User: The target is acyl-CoA thioesterase from an unclassified Actinoplanes.

Target sequence: MSVEFGAVQPVEVYFDQLDALRTLHHAQYVLLVDRAVASYWEEKGYHHDAELTQPDTFFLVREISITYDQPILDYGPVLVHHWIDRIGTTSYVQGFRVVAADGGTEYAHGTRVLIKVDPKTMRPSPITGPALEDLRGLLRAVPAEVG

Starting minibinder sequence: HSREEKEREYRRIMRQMRESADSNVKNAKASLKSEREEFIRYLEANSGVLSEEDRRRLLREFDQWAEELLKELREKLERKLERAEAYLEAQVQQ

This is the structural model for those sequences.
């Protein structure tokens, strides 16, 4: 899959996620997106243990909106295309779509709002440093007017 | 983006898909092992009705079924990887 913006990350639908034979439960789509995005950032050097050593990378998901376009009916690889629609002072809006690895089906699409949080105070804190630069690399487009 | 960049990206994606397919099989093996342990407990709980020979036979049949399931899983995943690879290669040619 060739994309003009954002990144593409494969993620696996496991054999046992299709419970008794059928469809992937709609909650599992959220987990596919989360695993794919986490895998992407891990490759960028933002490892899981970074919460203890890189406090400027602590983000929480505040909102998710997802549309289920087609059911996932089989195990195996899927692709997650993710990007950033906009970056605010303490938050950013991420777009995503989940597609078949063979290009035949778009399963879902949506957005997530993530908030940078100071883990000591649990309050929003500014997005800065290398994380901000890497997020800028995923921008889809810069809006003409931004506050 | 250049053809070289597209090819590098598609090789990365395919490598990760193959690694994930291996993990899928490993996860299935772990699930089947857990089911096997539960099945053994079920057979033992019914030892008053099932002879030891019957319990051993049923466990062998479970093991044969599990082995066939894993083989089928691997073959299906390989076919899916082949289709994905063909699609991604075609994207490089566009």
């Amino acid at each position: 899959m060739s994309v003009e913006f954002g990144a593409v990350q494969p993620v696996e639908v496991y054999f046992d996620q299709l419970d008794a034979l059928r469809t992937l439960h709609h909650a599992q789509y959220v987990l596919l997106v989360d695993r794919a995005v986490a895998s992407y950032w891990e490759e960028k050097g933002y490892h899981h243990d970074a919460e203890l050593t890189q406090p400027d990378t602590f983000f929480l998901v505040r909102e998710i909106s997802i549309t289920y376009d087609q059911p996932i009916l089989d195990y195996g690889p899927v692709l997650v295309h993710h990007w950033i629609d906009r970056i605010g002072t303490t938050s950013y809006v991420q777009g995503f779509r989940v597609v078949a690895a063979d290009g035949g089906t778009e399963y879902a699409h949506g957005t997530r709002v993530l908030i940078k949080v100071d883990p000591k105070t649990m309050r929003p804190s500014p997005i800065t440093g290398p994380a901000l630069e890497d997020l800028r690399g995923l921008l889809r487009a810069v809006p003409a007017e931004v506050g | 983006h250049s053809r070289e960049e597209k090819e590098r990206e598609y090789r990365r994606i395919m490598r990760q898909m193959r690694e994930s397919a291996d993990s899928n099989v490993k996860n299935a093996k772990a699930s089947l092992k857990s089911e096997r342990e539960e099945f053994i407990r079920y057979l033992e709980a019914n030892s008053g009705v099932l002879s030891e020979e019957d319990r051993r036979r049923l466990l062998r049949e479970f093991d044969q079924w599990a082995e066939e399931l894993l083989k089928e899983l691997r073959e299906k995943l390989e076919r899916k990887l082949e289709r994905a690879e063909a699609y991604l290669e075609a994207q490089v040619q566009q």

Model: Every structure and outcome discussed here is computed, and none comes from measurement.

User: How do the binder substitutions A21N, A84L and Y87H change binding?

Model: They sharply erode predicted binding. On binder helix 2, Ala84 rests against target Ala101 and Tyr87 against target Met1, Asp102 and Gly103, while Ala21 on helix 1 only grazes target Glu12. The variant cannot be placed reliably, so its contacts are unknown. Leucine may crowd the target loop, or histidine may cover it less well. The starting design remains the parent sequence, on which the next variant is built.

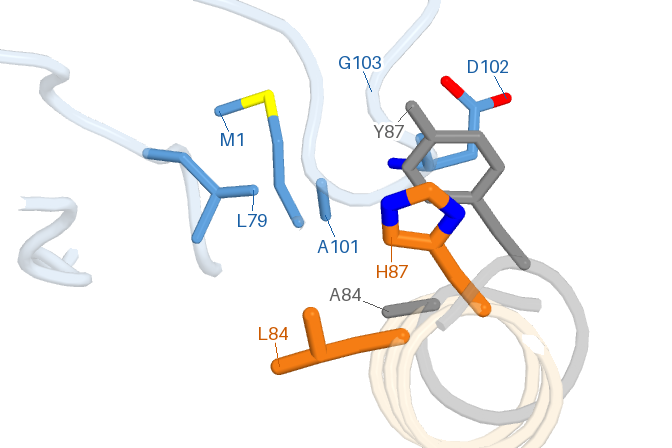
Y87H and A84L near target Met1, Leu79, Ala101, Asp102 and Gly103, with old side chains gray, new ones orange and target residues blue. These views use one predicted model apiece and draw its polar contacts as dashes; the text counts only contacts that most of the models share.

User: Can L73M with A84H be regarded as beneficial?

Model: No, the pair is predicted to be detrimental and is dropped. On helix 2, Met73 touches target Phe15 and Tyr75 as leucine does, and His84 adds a hydrogen bond to the backbone of target Ala101. Binder Lys80 also gains one to the backbone of target Tyr75. However, binder Tyr10 loses target Met1 and Ser2, and binder Met17 loses target Leu79, which may outweigh the new bonds.

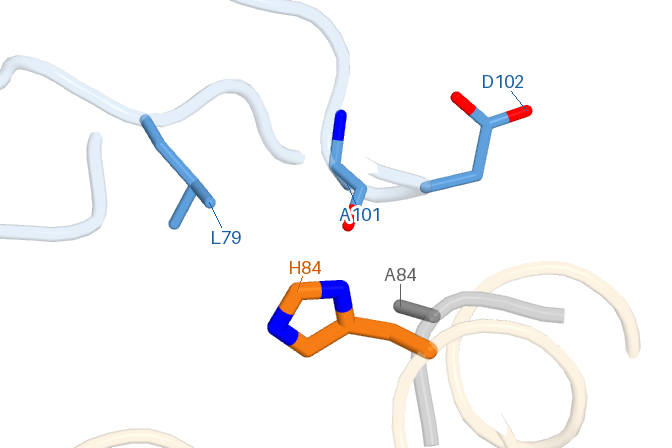
A84H beside target Leu79, Ala101 and Asp102.

User: Quick sanity check on R12F with L69F: gain, loss, or wash?

Model: A predicted loss, so the parent sequence stays. Arg12 on helix 1 hydrogen-bonds to the target's Gln9 and Val8 backbone and forms a salt bridge with its Glu43. Phenylalanine merely leans on that glutamate. On helix 2, residue 69 meets target Phe15 either way, so the missing polar bonds seem the likelier cause.

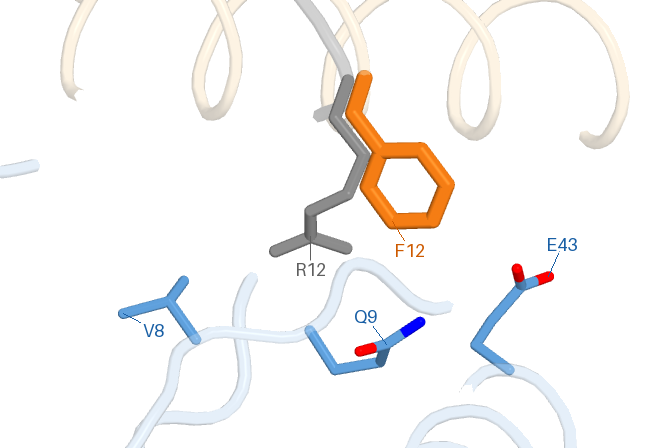
R12F beside target Val8, Gln9 and Glu43.

User: Explain briefly how Y10I, N27Y and Q91N change binding.

Model: They leave predicted binding about as is and are not kept. On helix 1, Ile10 gives up tyrosine's contacts with target Met1 and Ser2, while Tyr27 keeps target Tyr14 but loses the hydrogen bond to target Asp16. Residue 91 on helix 2 remains marginal. Binder Leu88 now reaches target Met1, perhaps compensating, although other packing is lost.

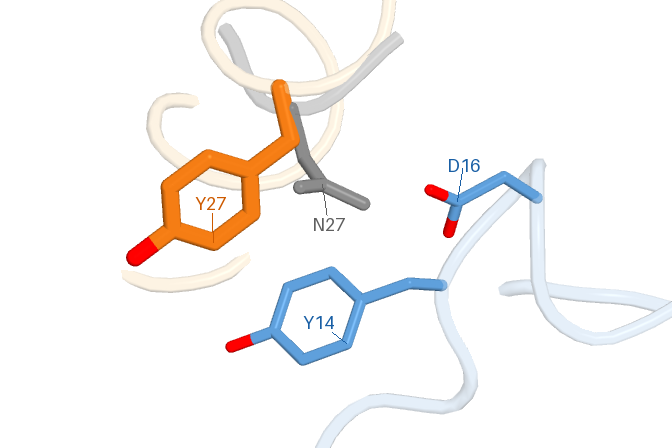
N27Y beside target Tyr14 and Asp16.

User: Do N27L and K80L benefit engagement of the target?

Model: No, they are predicted to be highly detrimental, and neither is kept. Asn27 on helix 1 touches target Tyr14 and hydrogen-bonds to target Asp16. Lys80 on helix 2 lies along target Asp74, Tyr75 and Pro77, pairing its charge with the aspartate. No dependable complex emerges for the variant, plausibly because leucines cannot partner these acidic groups.

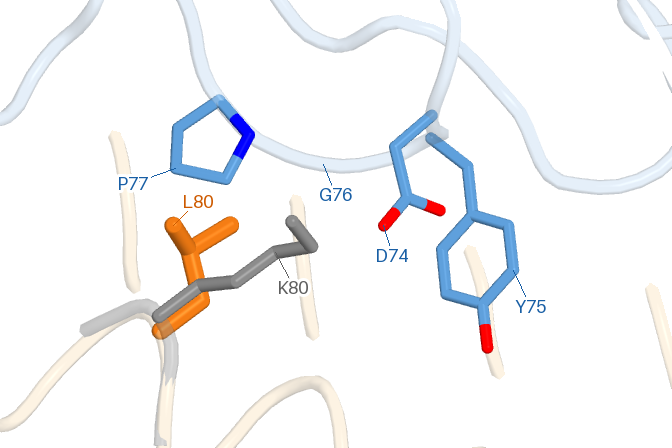
K80L, overlaid on the parent sequence's pose, near target Asp74, Tyr75, Gly76 and Pro77.

User: I13M, S34Q and K80S: gain, loss, or wash?

Model: A computed loss, leaving the parent sequence unchanged. On helix 1, Met13 keeps isoleucine's contact with target Pro10 and reaches target Leu79, which binder Met17 lets go. Residue 34 has no lasting contact in either form. On helix 2, the short Ser80 loses the salt bridge to target Asp74 and only skims target Tyr75 and Pro77, probably the main cost.

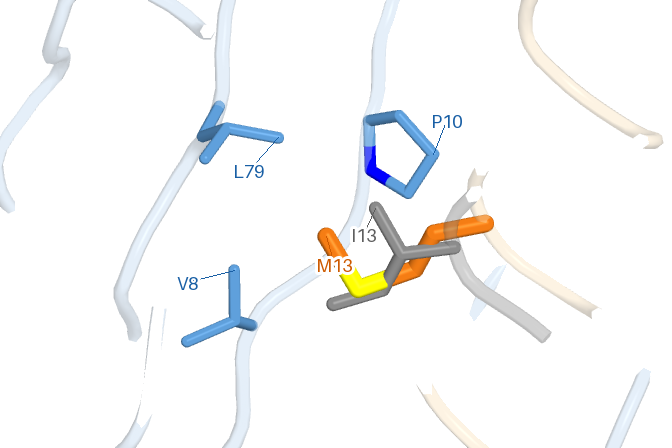
I13M beside target Val8, Pro10 and Leu79.

User: What do M17L, A28D and Y87W do to binding?

Model: They severely erode modelled binding and are discarded. In the parent sequence, Met17 on helix 1 spans target Pro10, Pro77, Leu79 and Ala101, and binder Ala28 meets target Phe15. Tyr87 on helix 2 covers target Met1, Asp102 and Gly103. The variant's placement is uncertain. A charge beside the phenyl ring could be costly, as could a poor fit of branched leucine or bulky tryptophan.

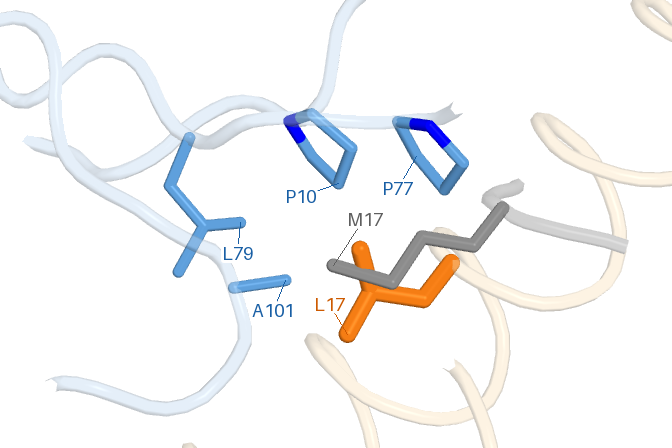
M17L among target Pro10, Pro77, Leu79 and Ala101.

User: Can N24S with R83G be considered beneficial?

Model: No, the pair is predicted to be very detrimental and is set aside. Asn24 on helix 1 hydrogen-bonds to target Glu12 and the backbone of target Val13 and Phe15. Arg83 on helix 2 forms a salt bridge with target Asp102. The variant has no trustworthy bound arrangement. Serine may be too short for asparagine's network, while glycine removes a charge and may loosen the helix.

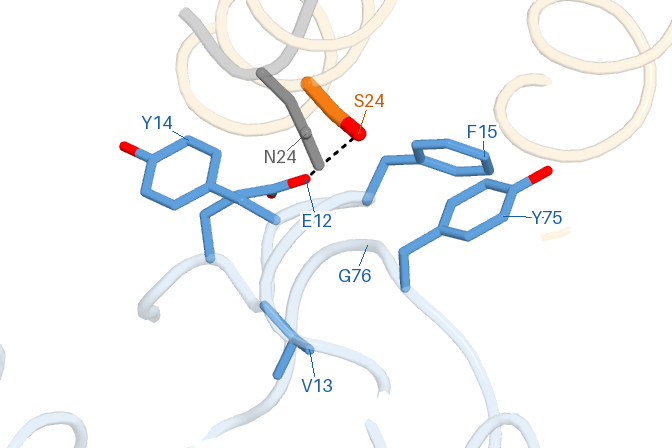
N24S near target Glu12, Val13, Tyr14, Phe15, Tyr75 and Gly76.

User: Quick check on E9Y, L73W and L77N: gain, loss, or wash?

Model: A large predicted loss, so the parent sequence stands. Glu9 on helix 1 hardly reaches target Val8. On helix 2, Leu73 sits against target Phe15 and Tyr75, and binder Leu77 shares that tyrosine. The new contacts cannot be assigned, but tryptophan may overfill this aromatic patch, and polar asparagine may suit it poorly.

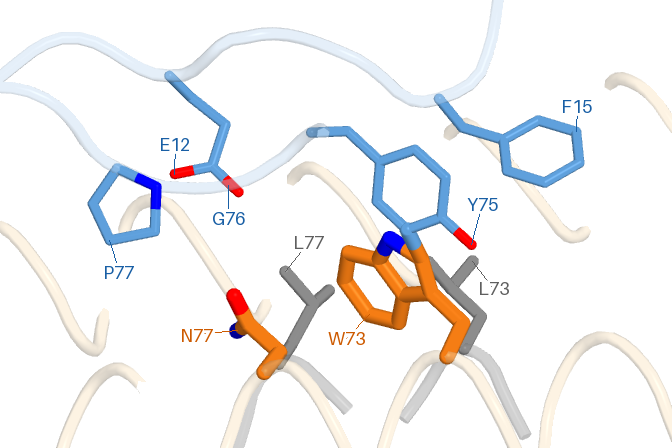
L73W and L77N near target Glu12, Phe15, Tyr75, Gly76 and Pro77.

User: Explain how L69Q changes binding.

Model: It boosts predicted binding, and this variant becomes the parent sequence. Leu69 on helix 2 rests on target Phe15, whereas glutamine only brushes it. Binder Leu77 also loses its contact with target Tyr75. The gain belongs to this lone substitution, but the contacts do not explain it. A polar side chain may simply suit the rim of the interface.

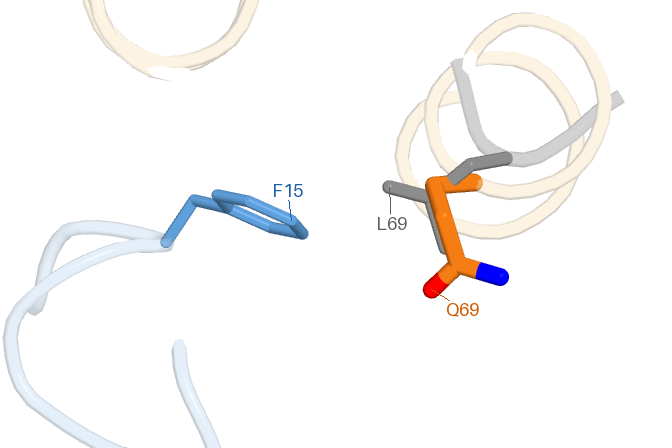
L69Q beside target Phe15.

User: Are A28L and L73W beneficial for engagement?

Model: No, they are computed to be strongly detrimental and are not carried forward. Ala28 on helix 1 and Leu73 on helix 2 both touch target Phe15, with the leucine also meeting target Tyr75. Enlarging both leaves no convincing docked structure. Crowding would fit both variants containing L73W, although neither isolates it.

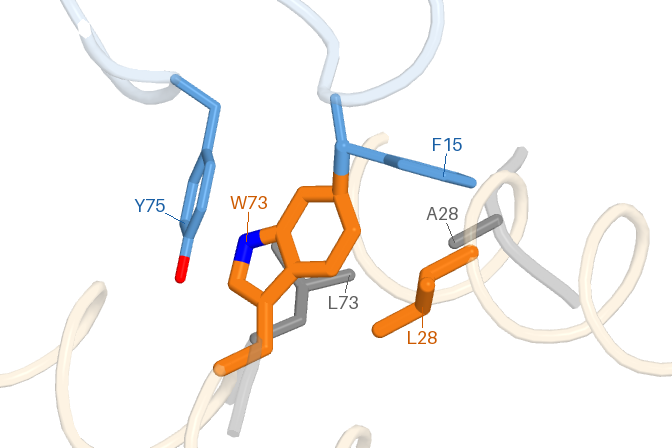
L73W and A28L beside target Phe15 and Tyr75.

User: Q16M with S20M: gain, loss, or wash?

Model: A predicted gain, and both join L69Q in the parent sequence. On helix 1, Met16 trades glutamine's hydrogen bonds to target Gln9 and Glu43 for packing against them, and keeps target Pro10. Binder Ser20 touches only target Glu12, whereas methionine also covers target Pro10 and Val11. Binder Leu88 picks up target Met1 too. Broader nonpolar coverage of the target strand probably helps, though each substitution's share is unknown.

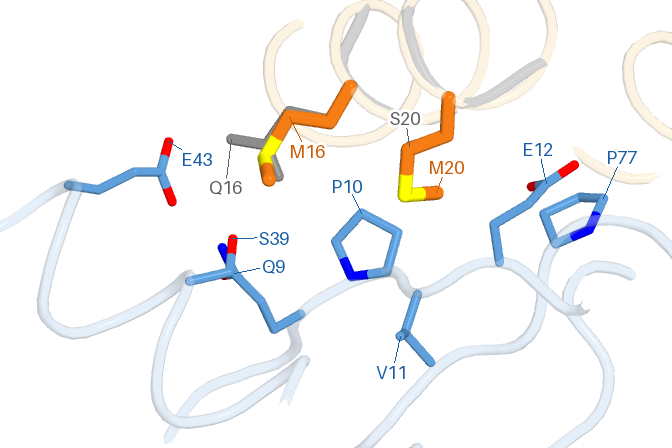
Q16M and S20M near target Gln9, Pro10, Val11, Glu12, Ser39, Glu43 and Pro77.

User: How does V25I affect binding?

Model: It leaves expected binding essentially as is, and the parent sequence keeps valine. Neither side chain at this helix 1 position consistently reaches the target, which may be why the extra carbon matters little. Binder Met17 loses target Ala101 without evident cost.

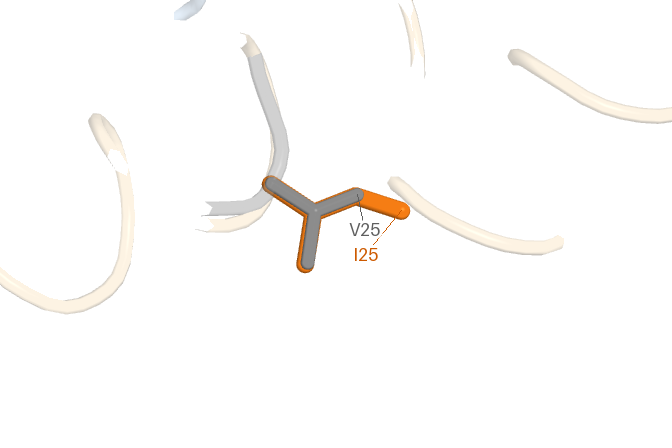
V25I, with no target residue near enough to draw.

User: Can M16I with N24Y be regarded as beneficial?

Model: No, the predicted effect is severely detrimental, and both are dropped. On helix 1, Ile16 retains target Pro10 but loses target Gln9 and Glu43. Binder Tyr24 reaches target Tyr75 and still bonds to the backbone of target Phe15, but forfeits asparagine's hydrogen bonds to target Glu12 and Val13. Binder Asn27 and Ala28 also lose their contacts, suggesting that the larger ring pushes this stretch away.

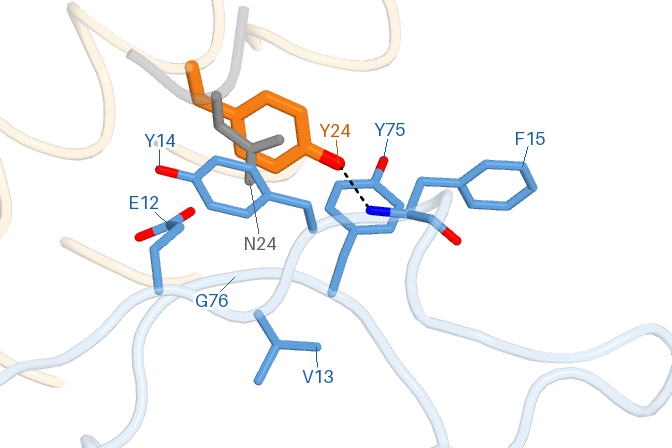
N24Y near target Glu12, Val13, Tyr14, Phe15, Tyr75 and Gly76.

User: Sanity check on I13M, M20L and L73V: gain, loss, or wash?

Model: A predicted gain, and all three are kept. On helix 1, Met13 adds target Leu79 to isoleucine's contacts with target Val8 and Pro10, while Leu20 covers the same residues as methionine. On helix 2, the smaller Val73 retains target Phe15 and Tyr75. Binder Asn27 gains hydrogen bonds to the backbone of target Phe15 and Asp16, although some packing elsewhere disappears. Closer seating there may explain the gain, but no substitution can be credited alone, and I13M also appears in an earlier losing variant.

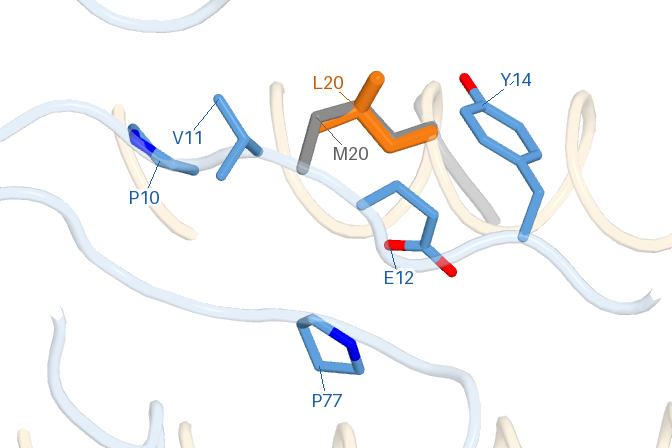
M20L near target Pro10, Val11, Glu12, Tyr14 and Pro77.

User: Which design is best overall?

Model: The variant carrying I13M, Q16M, S20L, L69Q and L73V relative to the start. It fares far better than the starting design in the predictions, and its interface is modelled with confidence.

Final sequence: HSREEKEREYRRMMRMMRELADSNVKNAKASLKSEREEFIRYLEANSGVLSEEDRRRLLREFDQWAEEQLKEVREKLERKLERAEAYLEAQVQQ

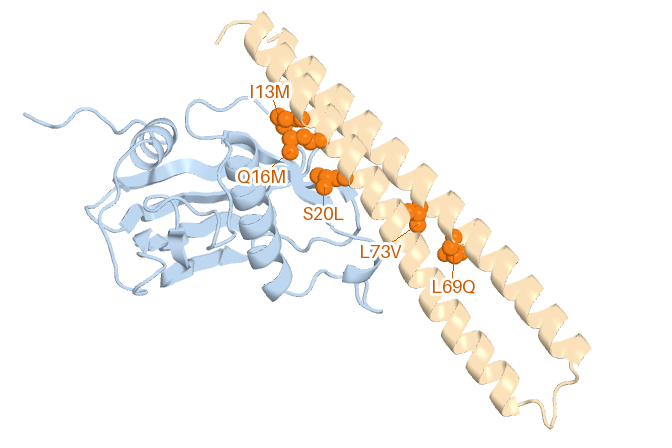
The whole final complex, with the target pale blue, the binder pale orange and side chains that differ from the start as orange spheres.

User: What does this target want from a binder?

Model: The predictions favor nonpolar side chains around target Pro10, supplied on helix 1 by Met13, Met16, Met17 and Leu20. Polar partners flank that patch: binder Arg12 pairs with target Glu43, and binder Asn24 and Asn27 hydrogen-bond along the target stretch from Glu12 to Asp16.

Around target Phe15 and Tyr75, they favor modest nonpolar residues, namely binder Ala28, Val73 and Leu77, whose tyrosine contact is present again in the final model. Glutamine is preferred to leucine at binder position 69. Further along helix 2, Lys76 and Lys80 offer positive charge to target Asp74, and binder Arg83 does so to target Asp102, while binder Ala84 and Tyr87 cover the loop around that residue.

The predictions argue against bulk at binder positions 24, 28 and 73, a charge at 28, and removal of the salt bridges or the Asn24 network. Those cautions are inferences, since each comes from variants with several substitutions.